# Substitutions in a nanobody designed against a RelE/ParE family toxin

The target is a type II toxin-antitoxin system RelE/ParE family toxin from Rhodospirillales.

Target sequence: MKLVIESAALKALRKLPKADADALREKLKAFAADPYSKHGWAKAFAPGIGRIRHGDWRAIYRIDGGVLTVFVLKIGNRREIYR

Starting nanobody, numbered sequentially: EVQLLESGGGEVQPGGSLRLSCAASGFTVRNALLSWYRQAPGKQREWVSHIDFLDTTAYAESVKGRFTISRDNAKNTLYLQMSSLRAEDTAVYYCARHYEDNDEPTTVWGQGTLVTVKP

The predicted pose of the binder on its target:
Amino acid sequence: MKLVIESAALKALRKLPKADADALREKLKAFAADPYSKHGWAKAFAPGIGRIRHGDWRAIYRIDGGVLTVFVLKIGNRREIYR
Amino acid sequence: EVQLLESGGGEVQPGGSLRLSCAASGFTVRNALLSWYRQAPGKQREWVSHIDFLDTTAYAESVKGRFTISRDNAKNTLYLQMSSLRAEDTAVYYCARHYEDNDEPTTVWGQGTLVTVKP
């Protein structure tokens, strides 16, 4: 699956501590490469939309036409949506 | 406690319009991930539409151009504007909220509202 990170989410990733951003990027690449395997850090909310978790961080994704797009980065139980 | 209550269903002729409402309590609809689903007699519940955390909307192909999802943050209410209704749109319509509870994705459903499109 092709991985795209929208500009607002990419900007938010650059503000994270480097280790957290690197871990999220690795999980995003792993999910895009093998979305059919179970990943304890990846769960769907609804058809074509879900989250990838690292620590307190959530990368919110959508899937459309074989493209995995990250469009929101949020912190766990607190809402921190970056545009 | 999170609750959703649908209203606005009824009988309508083909080509007609209805607006469904989903009154939310226990959370604010602002920036929530909210959906409409429907279930026709004898069929599985199917996704109709959602509005995401950034107000981006998506629709099932069968309803594109005919249905519009929206929310009113002041009234804490989700809407589904339906137009050009067809017999195959006859179903019980449910609103849903998707969120995480203790790090687990959770869905809360409303009770449903019946839409009947008479031939």
């Amino acid at each position: 699956m092709k991985l795209v990170i929208e500009s607002a989410a990419l900007k938010a990733l650059r503000k994270l501590p480097k280790a957290d951003a690197d871990a999220l990027r690795e999980k995003l690449k792993a999910f895009a490469a093998d979305p059919y395997s179970k990943h304890g850090w990846a769960k769907a909310f609804a058809p074509g939309i879900g989250r990838i978790r690292h620590g307190d961080w959530r990368a919110i994704y959508r899937i459309d036409g074989g493209v995995l797009t990250v469009f929101v980065l949020k912190i766990g139980n607190r809402r921190e949506i970056y545009r | 406690e999170v609750q959703l209550l649908e209203s606005g269903g009824g009988e309508v002729q083909p080509g007609g319009s209805l607006r469904l409402s989903c009154a939310a309590s226990g959370f604010t609809v602002r920036n929530a991930l909210l959906s409409w689903y429907r279930q026709a007699p004898g069929k599985q519940r199917e996704w109709v539409s959602h509005i995401d955390f950034l107000d981006t909307t998506a629709y099932a192909e069968s309803v594109k151009g005919r249905f519009t999802i929206s929310r009113d943050n002041a009234k804490n209410t989700l809407y589904l504007q339906m137009s050009s209704l067809r017999a195959e749109d006859t179903a019980v319509y449910y609103c849903a909220r998707h969120y995480e509870d203790n790090d687990e994705p959770t869905t809360v459903w409303g009770q449903g509202t019946l839409v009947t499109v008479k031939p």

All structures and binding effects described here are computed rather than measured.

## Step 1: L33W, D52F and E100W

Three binder positions become aromatic. In the starting design, the first baseline, L33 in CDR1 rests on target F45 and I49, and D52 in CDR2 on target F71. E100 in CDR3 lies against target F45 and forms salt bridges with R51 and R58.

The variant ranks worse and is dropped. The binder shifts, placing W33 on target F45, A46 and I49, F52 on target I49, R62 and F71, and W100 on target F45 and I60. The added packing probably fails to repay the loss of the salt bridges and of a hydrogen bond from binder H98 to the target F45 backbone.

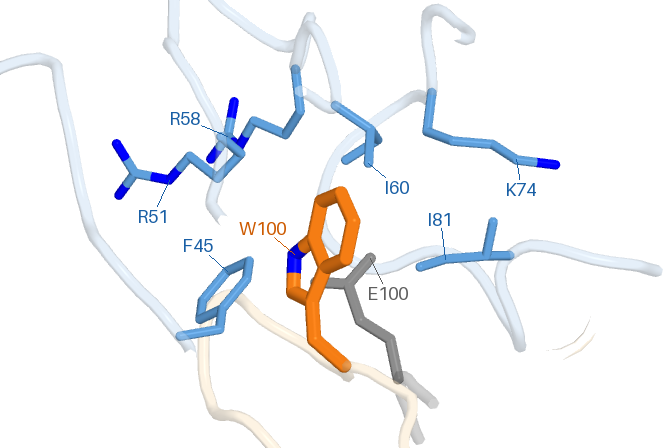
E100W near target F45, R51, R58 and I60, with the old binder laid onto the new pose (old side chain gray, new orange, target blue). Only one of the repeated predictions is pictured each time, with dashes for its possible hydrogen bonds; only those that persist from model to model count as bonds in the text.

## Step 2: D52L, F53H and E100D

Binder D52, on target F71, loses its charge, while F53, on target I60, becomes more polar. E100, paired with target R51 and R58, is shortened by one methylene.

The result is a predicted loss, so the baseline stands. In a shifted pose, L52 meets target F71 and V72, but H53 and D100 make no lasting contact. Aspartate keeps the charge, yet its shorter reach may make the arginines harder to engage.

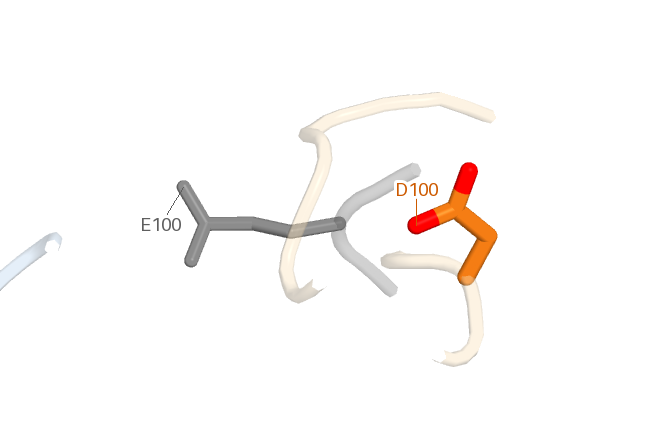
E100D, with the old binder laid onto the new pose and no target residue close enough to draw.

## Step 3: D52L, A58F and H98R

Binder D52 contacts target F71, whereas A58, also in CDR2, has no regular partner. H98 in CDR3 lies on target F45 and hydrogen-bonds to its backbone.

These substitutions are predicted to be strongly deleterious and are discarded. No reliable complex emerges, so the cause is uncertain. A long, cationic arginine may fit poorly beside the target's F45 ring.

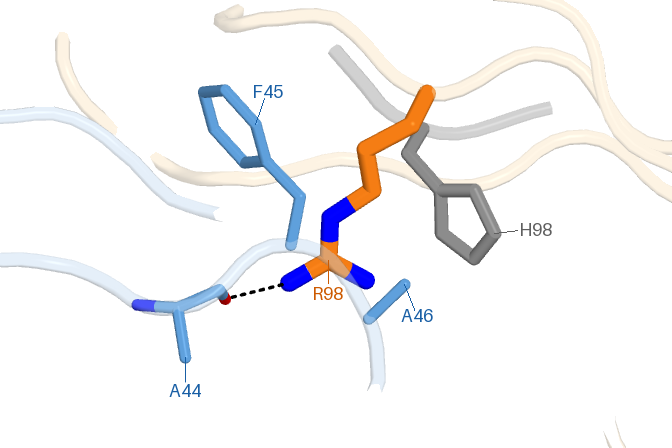
H98R beside target A44, F45 and A46.

## Step 4: N31H, Y99I and T107S

Binder N31 in CDR1 and T107 in CDR3 lack persistent target contacts, and Y99 in CDR3 only grazes target F45.

This variant ranks better and becomes the baseline. I99 still just brushes target F45, and H31 and S107 remain unengaged, so the contacts do not explain the gain.

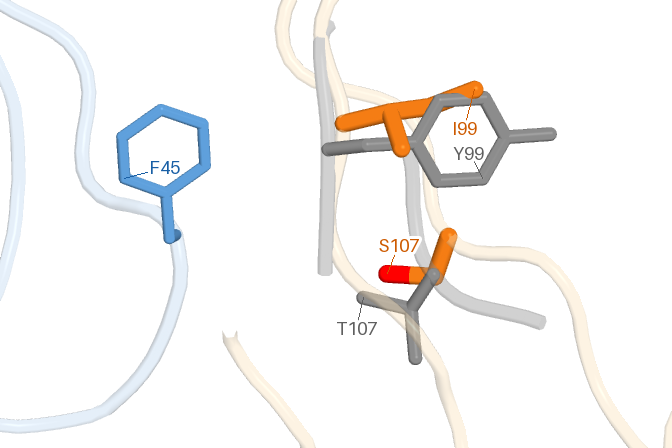
Y99I and T107S, with target F45.

## Step 5: L33G, F53V and E100A

One side chain shrinks in each binder CDR: L33 on target F45 and I49, F53 on target I60, and E100 on target F45, R51 and R58.

A large predicted loss rules out the set, and the binder can no longer be placed with confidence. Removing nonpolar surface and salt bridges together probably leaves too little to hold it.

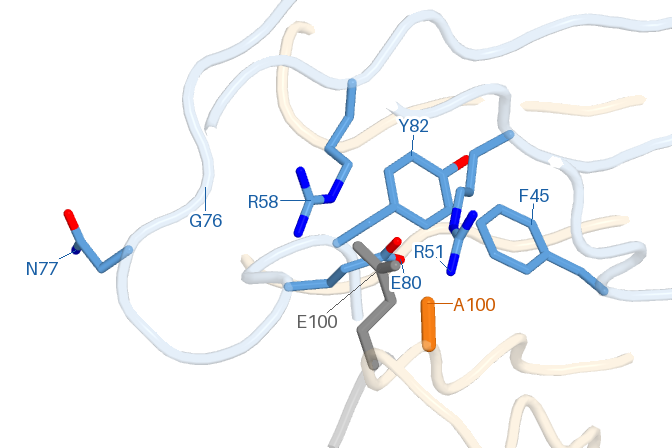
E100A, with target residues including F45, R51 and R58.

## Step 6: H98Y and E100D

Binder H98 touches target F45 and A46 and hydrogen-bonds to the F45 backbone. Binder E100 bridges to target R51 and R58.

The pair is expected to hurt badly and is not kept. The binding mode is unresolved, but a larger ring and a shorter acid could both disturb the fit of CDR3 around target F45.

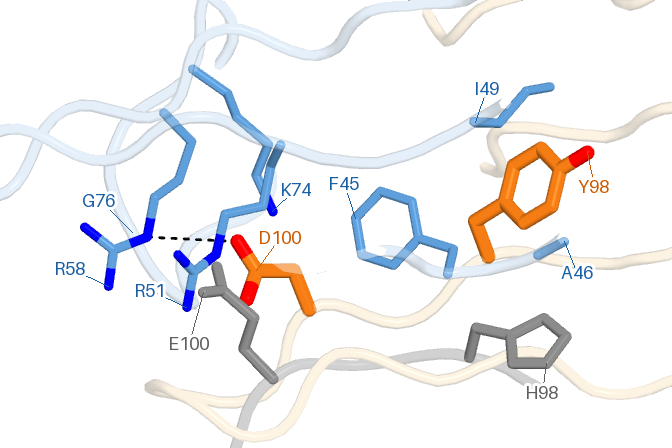
H98Y and E100D near target F45, A46, R51 and R58.

## Step 7: H98I and I99S

Binder H98, hydrogen-bonded to the target F45 backbone, becomes aliphatic. Its neighbor I99, marginally in contact with the same target residue, becomes small and polar.

The change is predicted to be neutral, and the baseline is retained. I98 lies against target F45 and I49, while S99 stays peripheral. The binder also moves, bringing L33 to target F71 and framework Y37 to target A46 and the P47 backbone. These contacts may offset the missing histidine hydrogen bond.

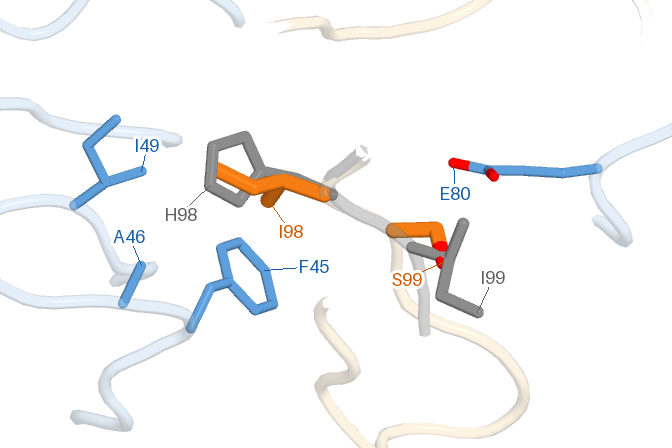
H98I and I99S near target F45, A46 and I49, with the old binder laid onto the new pose.

## Step 8: N102R and D103A

In CDR3, binder N102 has no stable partner. D103 forms a salt bridge with target R58 and, through its backbone, a hydrogen bond with target R51.

The variant is predicted to bind more tightly, and both substitutions are carried forward. R102 remains free and A103 only skims target R51, but the pose changes. Binder L33 moves from target F45 and I49 to F71, and binder Y37 replaces W47 against target P47. Binder E100 now pairs with target K74, H50 hydrogen-bonds to target R62, and S107 to the target F45 backbone.

Removing the aspartate may free CDR3 to settle differently, although this step does not separate the two substitutions.

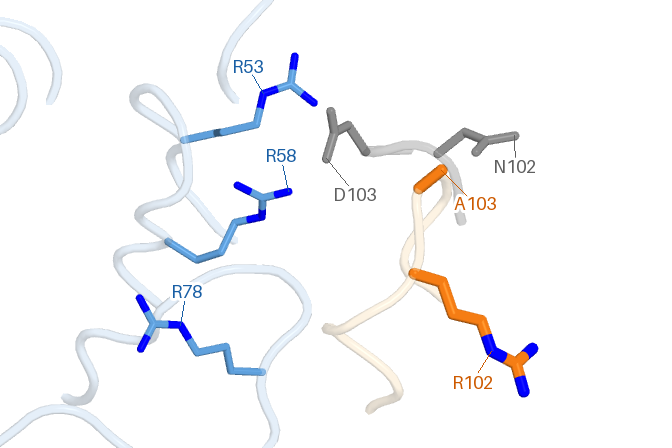
N102R and D103A, with target R53, R58 and R78.

## Step 9: H98K, E100D and S107T

In the new baseline, binder H98 rests on target F45 and I49. E100 contacts target F45 and I60 while pairing with K74, and S107 hydrogen-bonds to the target F45 backbone.

The combination ranks far worse and is set aside. No dependable pose is available to explain this. All three positions border target F45, and a charged lysine may be costly on that nonpolar patch.

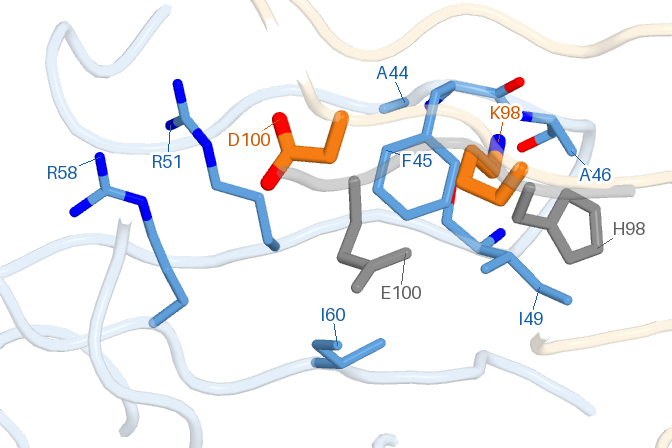
H98K and E100D laid onto the earlier pose, near target F45, I49, R51 and R58.

## Step 10: L33I, E100D and A103D

Binder L33 sits on target F71, E100 pairs with target K74, and A103 lightly touches target R51.

Predicted binding is much weaker, and the baseline is unchanged. The binder returns toward its starting pose, with I33 on target F45 and I49, and Y37 parted from target P47. D100 bridges to target R51 and R58, and D103 to both of these and R53. The extra ion pairs apparently do not compensate for the rearrangement, perhaps because burying charges is costly.

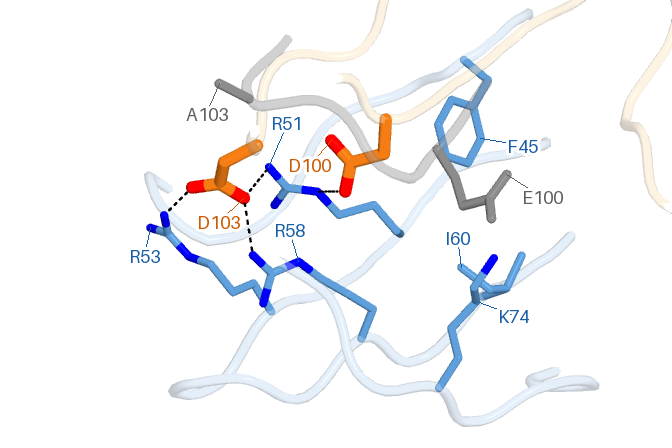
E100D and A103D near target F45, R51, R53 and R58.

## Step 11: D52L and S107T

Binder D52 lies against target F71 and V72, and S107 hydrogen-bonds to the target F45 backbone.

The pair is predicted to be strongly deleterious and is rejected. L52 keeps only target F71, while T107 preserves the hydrogen bond and adds contact with target A46. Elsewhere, binder Y37, E100 and P105 lose their packing against target I49, F45 and K43, respectively. Either the lost carboxylate or the added methyl could be unsettling the fit.

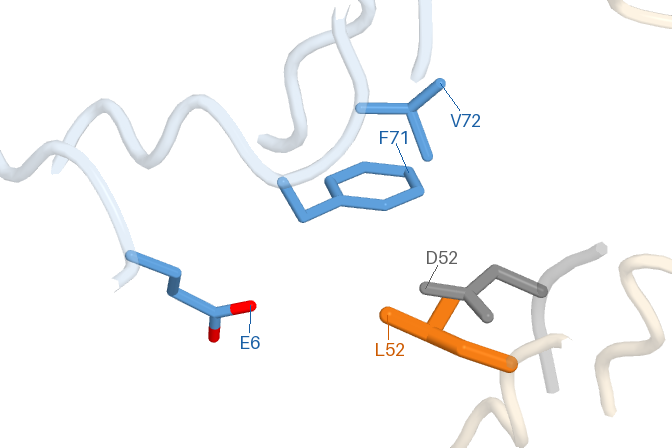
D52L beside target E6, F71 and V72.

## Step 12: L54I and P105G

Binder L54 in CDR2 scarcely reaches target A8, whereas P105 in CDR3 presses against target K43 and F45.

This variant ranks worse and is not adopted. I54 grazes target I81 and R83, G105 only brushes target K43 to F45, and binder E104 loses its salt bridge to target K43. Proline probably supplies both packing surface and loop rigidity, which glycine lacks.

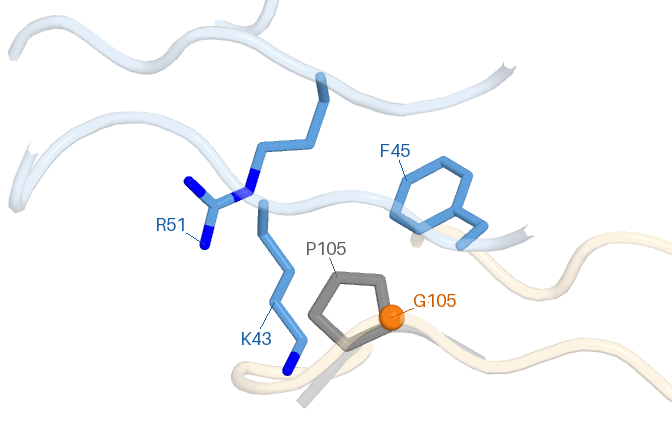
P105G, with target K43, F45 and R51.

## Step 13: L33Q, E100L and S107Y

Binder L33, on target F71, becomes polar. E100, paired with target K74, becomes nonpolar, and S107, at the target F45 backbone, gains a ring.

The predicted loss is large, and the baseline stays. The complex cannot be modelled reliably. Each substitution plausibly conflicts with its site, by weakening hydrophobic packing, removing an ion pair or crowding a backbone contact.

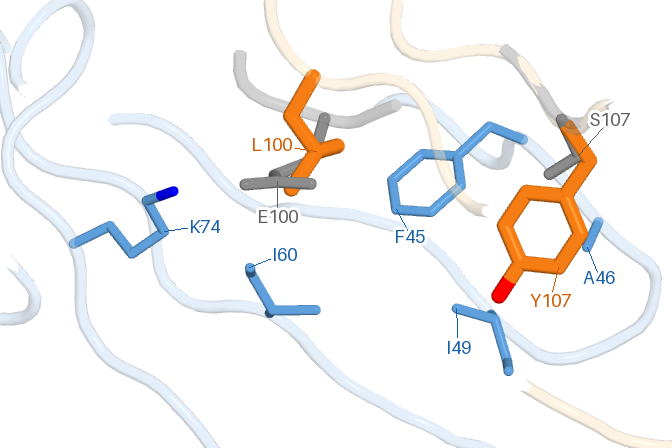
E100L and S107Y laid onto the earlier pose, near target F45, A46, I60 and K74.

## Step 14: H50R, D52V and T106L

Binder H50 in CDR2 hydrogen-bonds to target R62 and touches F71. D52 contacts target F71 and V72, and T106 in CDR3 skims target F45.

The set is expected to hurt severely and is dropped. No convincing pose is found, although repulsion between the new arginine and target R62 is one possible cause.

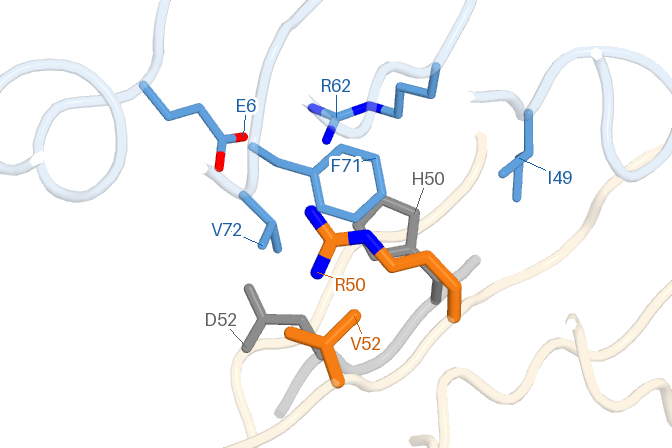
H50R and D52V near target R62, F71 and V72.

## Step 15: H50V, H98M and E100Q

These substitutions replace binder H50, at target R62 and F71, H98, at target F45 and I49, and E100, the partner of target K74.

The variant is predicted to bind far more weakly and is discarded. Its placement is uncertain. Valine cannot make the side-chain hydrogen bond and glutamine cannot form a salt bridge, so lost polar anchoring is a reasonable guess.

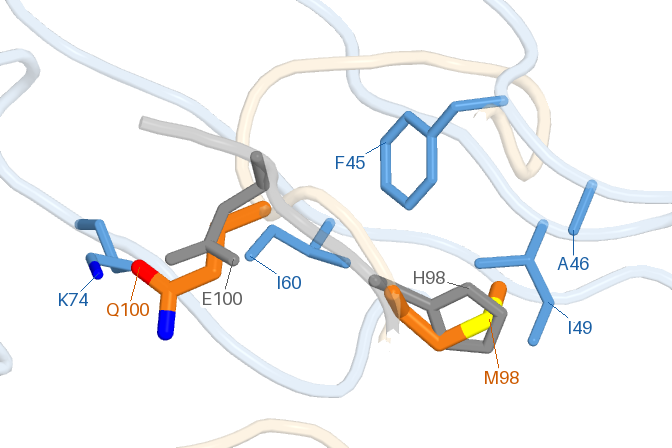
H98M and E100Q laid onto the earlier pose, near target F45, I49 and K74.

## Step 16: H50N, H98S and P105S

Small polar residues replace three binder rings: H50 at target R62 and F71, H98 at target F45 and I49, and P105 at target K43 and F45.

The design ranks far worse, leaving the baseline in place. No trustworthy pose results, perhaps because too little surface remains to cover the two target phenylalanines.

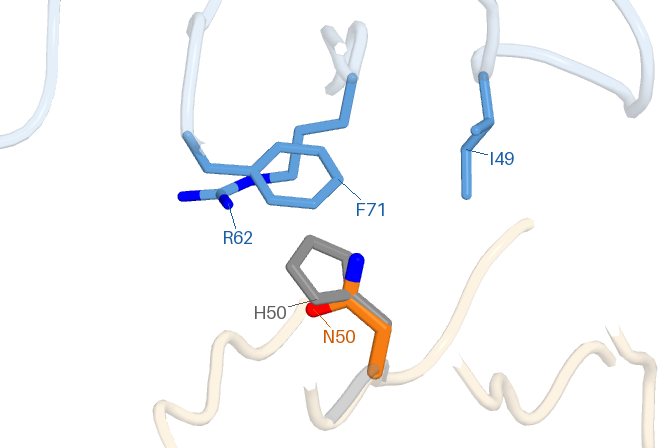
H50N laid onto the earlier pose, beside target I49, R62 and F71.

## Step 17: H31N, I99Y and R102N

Binder H31, I99 and R102, none in sustained contact with the target, revert to their starting identities.

The reversions are predicted to be beneficial and are kept. N31 and N102 stay free, and Y99 grazes target F45. Binder E100 leaves target K74 and I60 for R51 and R58, and framework W47 gains target I49. The effect seems indirect: removing binder R102 may ease the approach of CDR3 to the target's arginines.

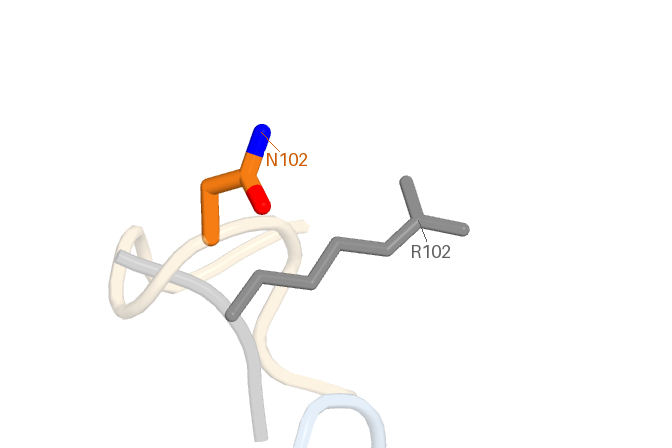
R102N, with no target residue close enough to draw.

## The final design

The step 17 variant is the best overall and ranks far better than the start. It differs from the start only by D103A and T107S, so this pair accounts for the net predicted gain, though neither is tested alone.

Final sequence: EVQLLESGGGEVQPGGSLRLSCAASGFTVRNALLSWYRQAPGKQREWVSHIDFLDTTAYAESVKGRFTISRDNAKNTLYLQMSSLRAEDTAVYYCARHYEDNAEPTSVWGQGTLVTVKP

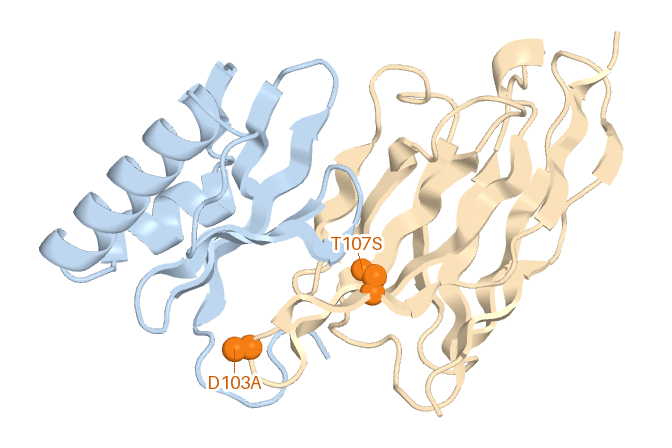
The final complex, with the target pale blue, the binder pale orange, and the side chains changed by D103A and T107S as orange spheres.

## What the target wants from a binder

The predictions favor close packing over the target's nonpolar strand residues. Binder H98 and P105 cover target F45, while L33, H50, D52, F53 and L54 cover target F71 and V72. Framework Y37, W47 and W109 extend the interface across target A46, P47 and I49. Binder position 98 accepts histidine or isoleucine, whereas variants with arginine, lysine, tyrosine, methionine or serine there rank far worse.

The favored polar contacts are well placed rather than numerous. Binder E100 pairs with target R51 and R58, E104 with target K43, and H50 hydrogen-bonds to target R62. A small serine at binder position 107 meets the target F45 backbone, and an uncharged alanine at 103 still offers its backbone to target R51.

Every variant that replaces binder L33, H50, D52, F53, E100 or P105 ranks worse, although always alongside other substitutions. With that caveat, the predictions argue against shortening or neutralizing E100, making position 52 hydrophobic, removing the proline at 105, or adding an acid at 103 merely to gain salt bridges.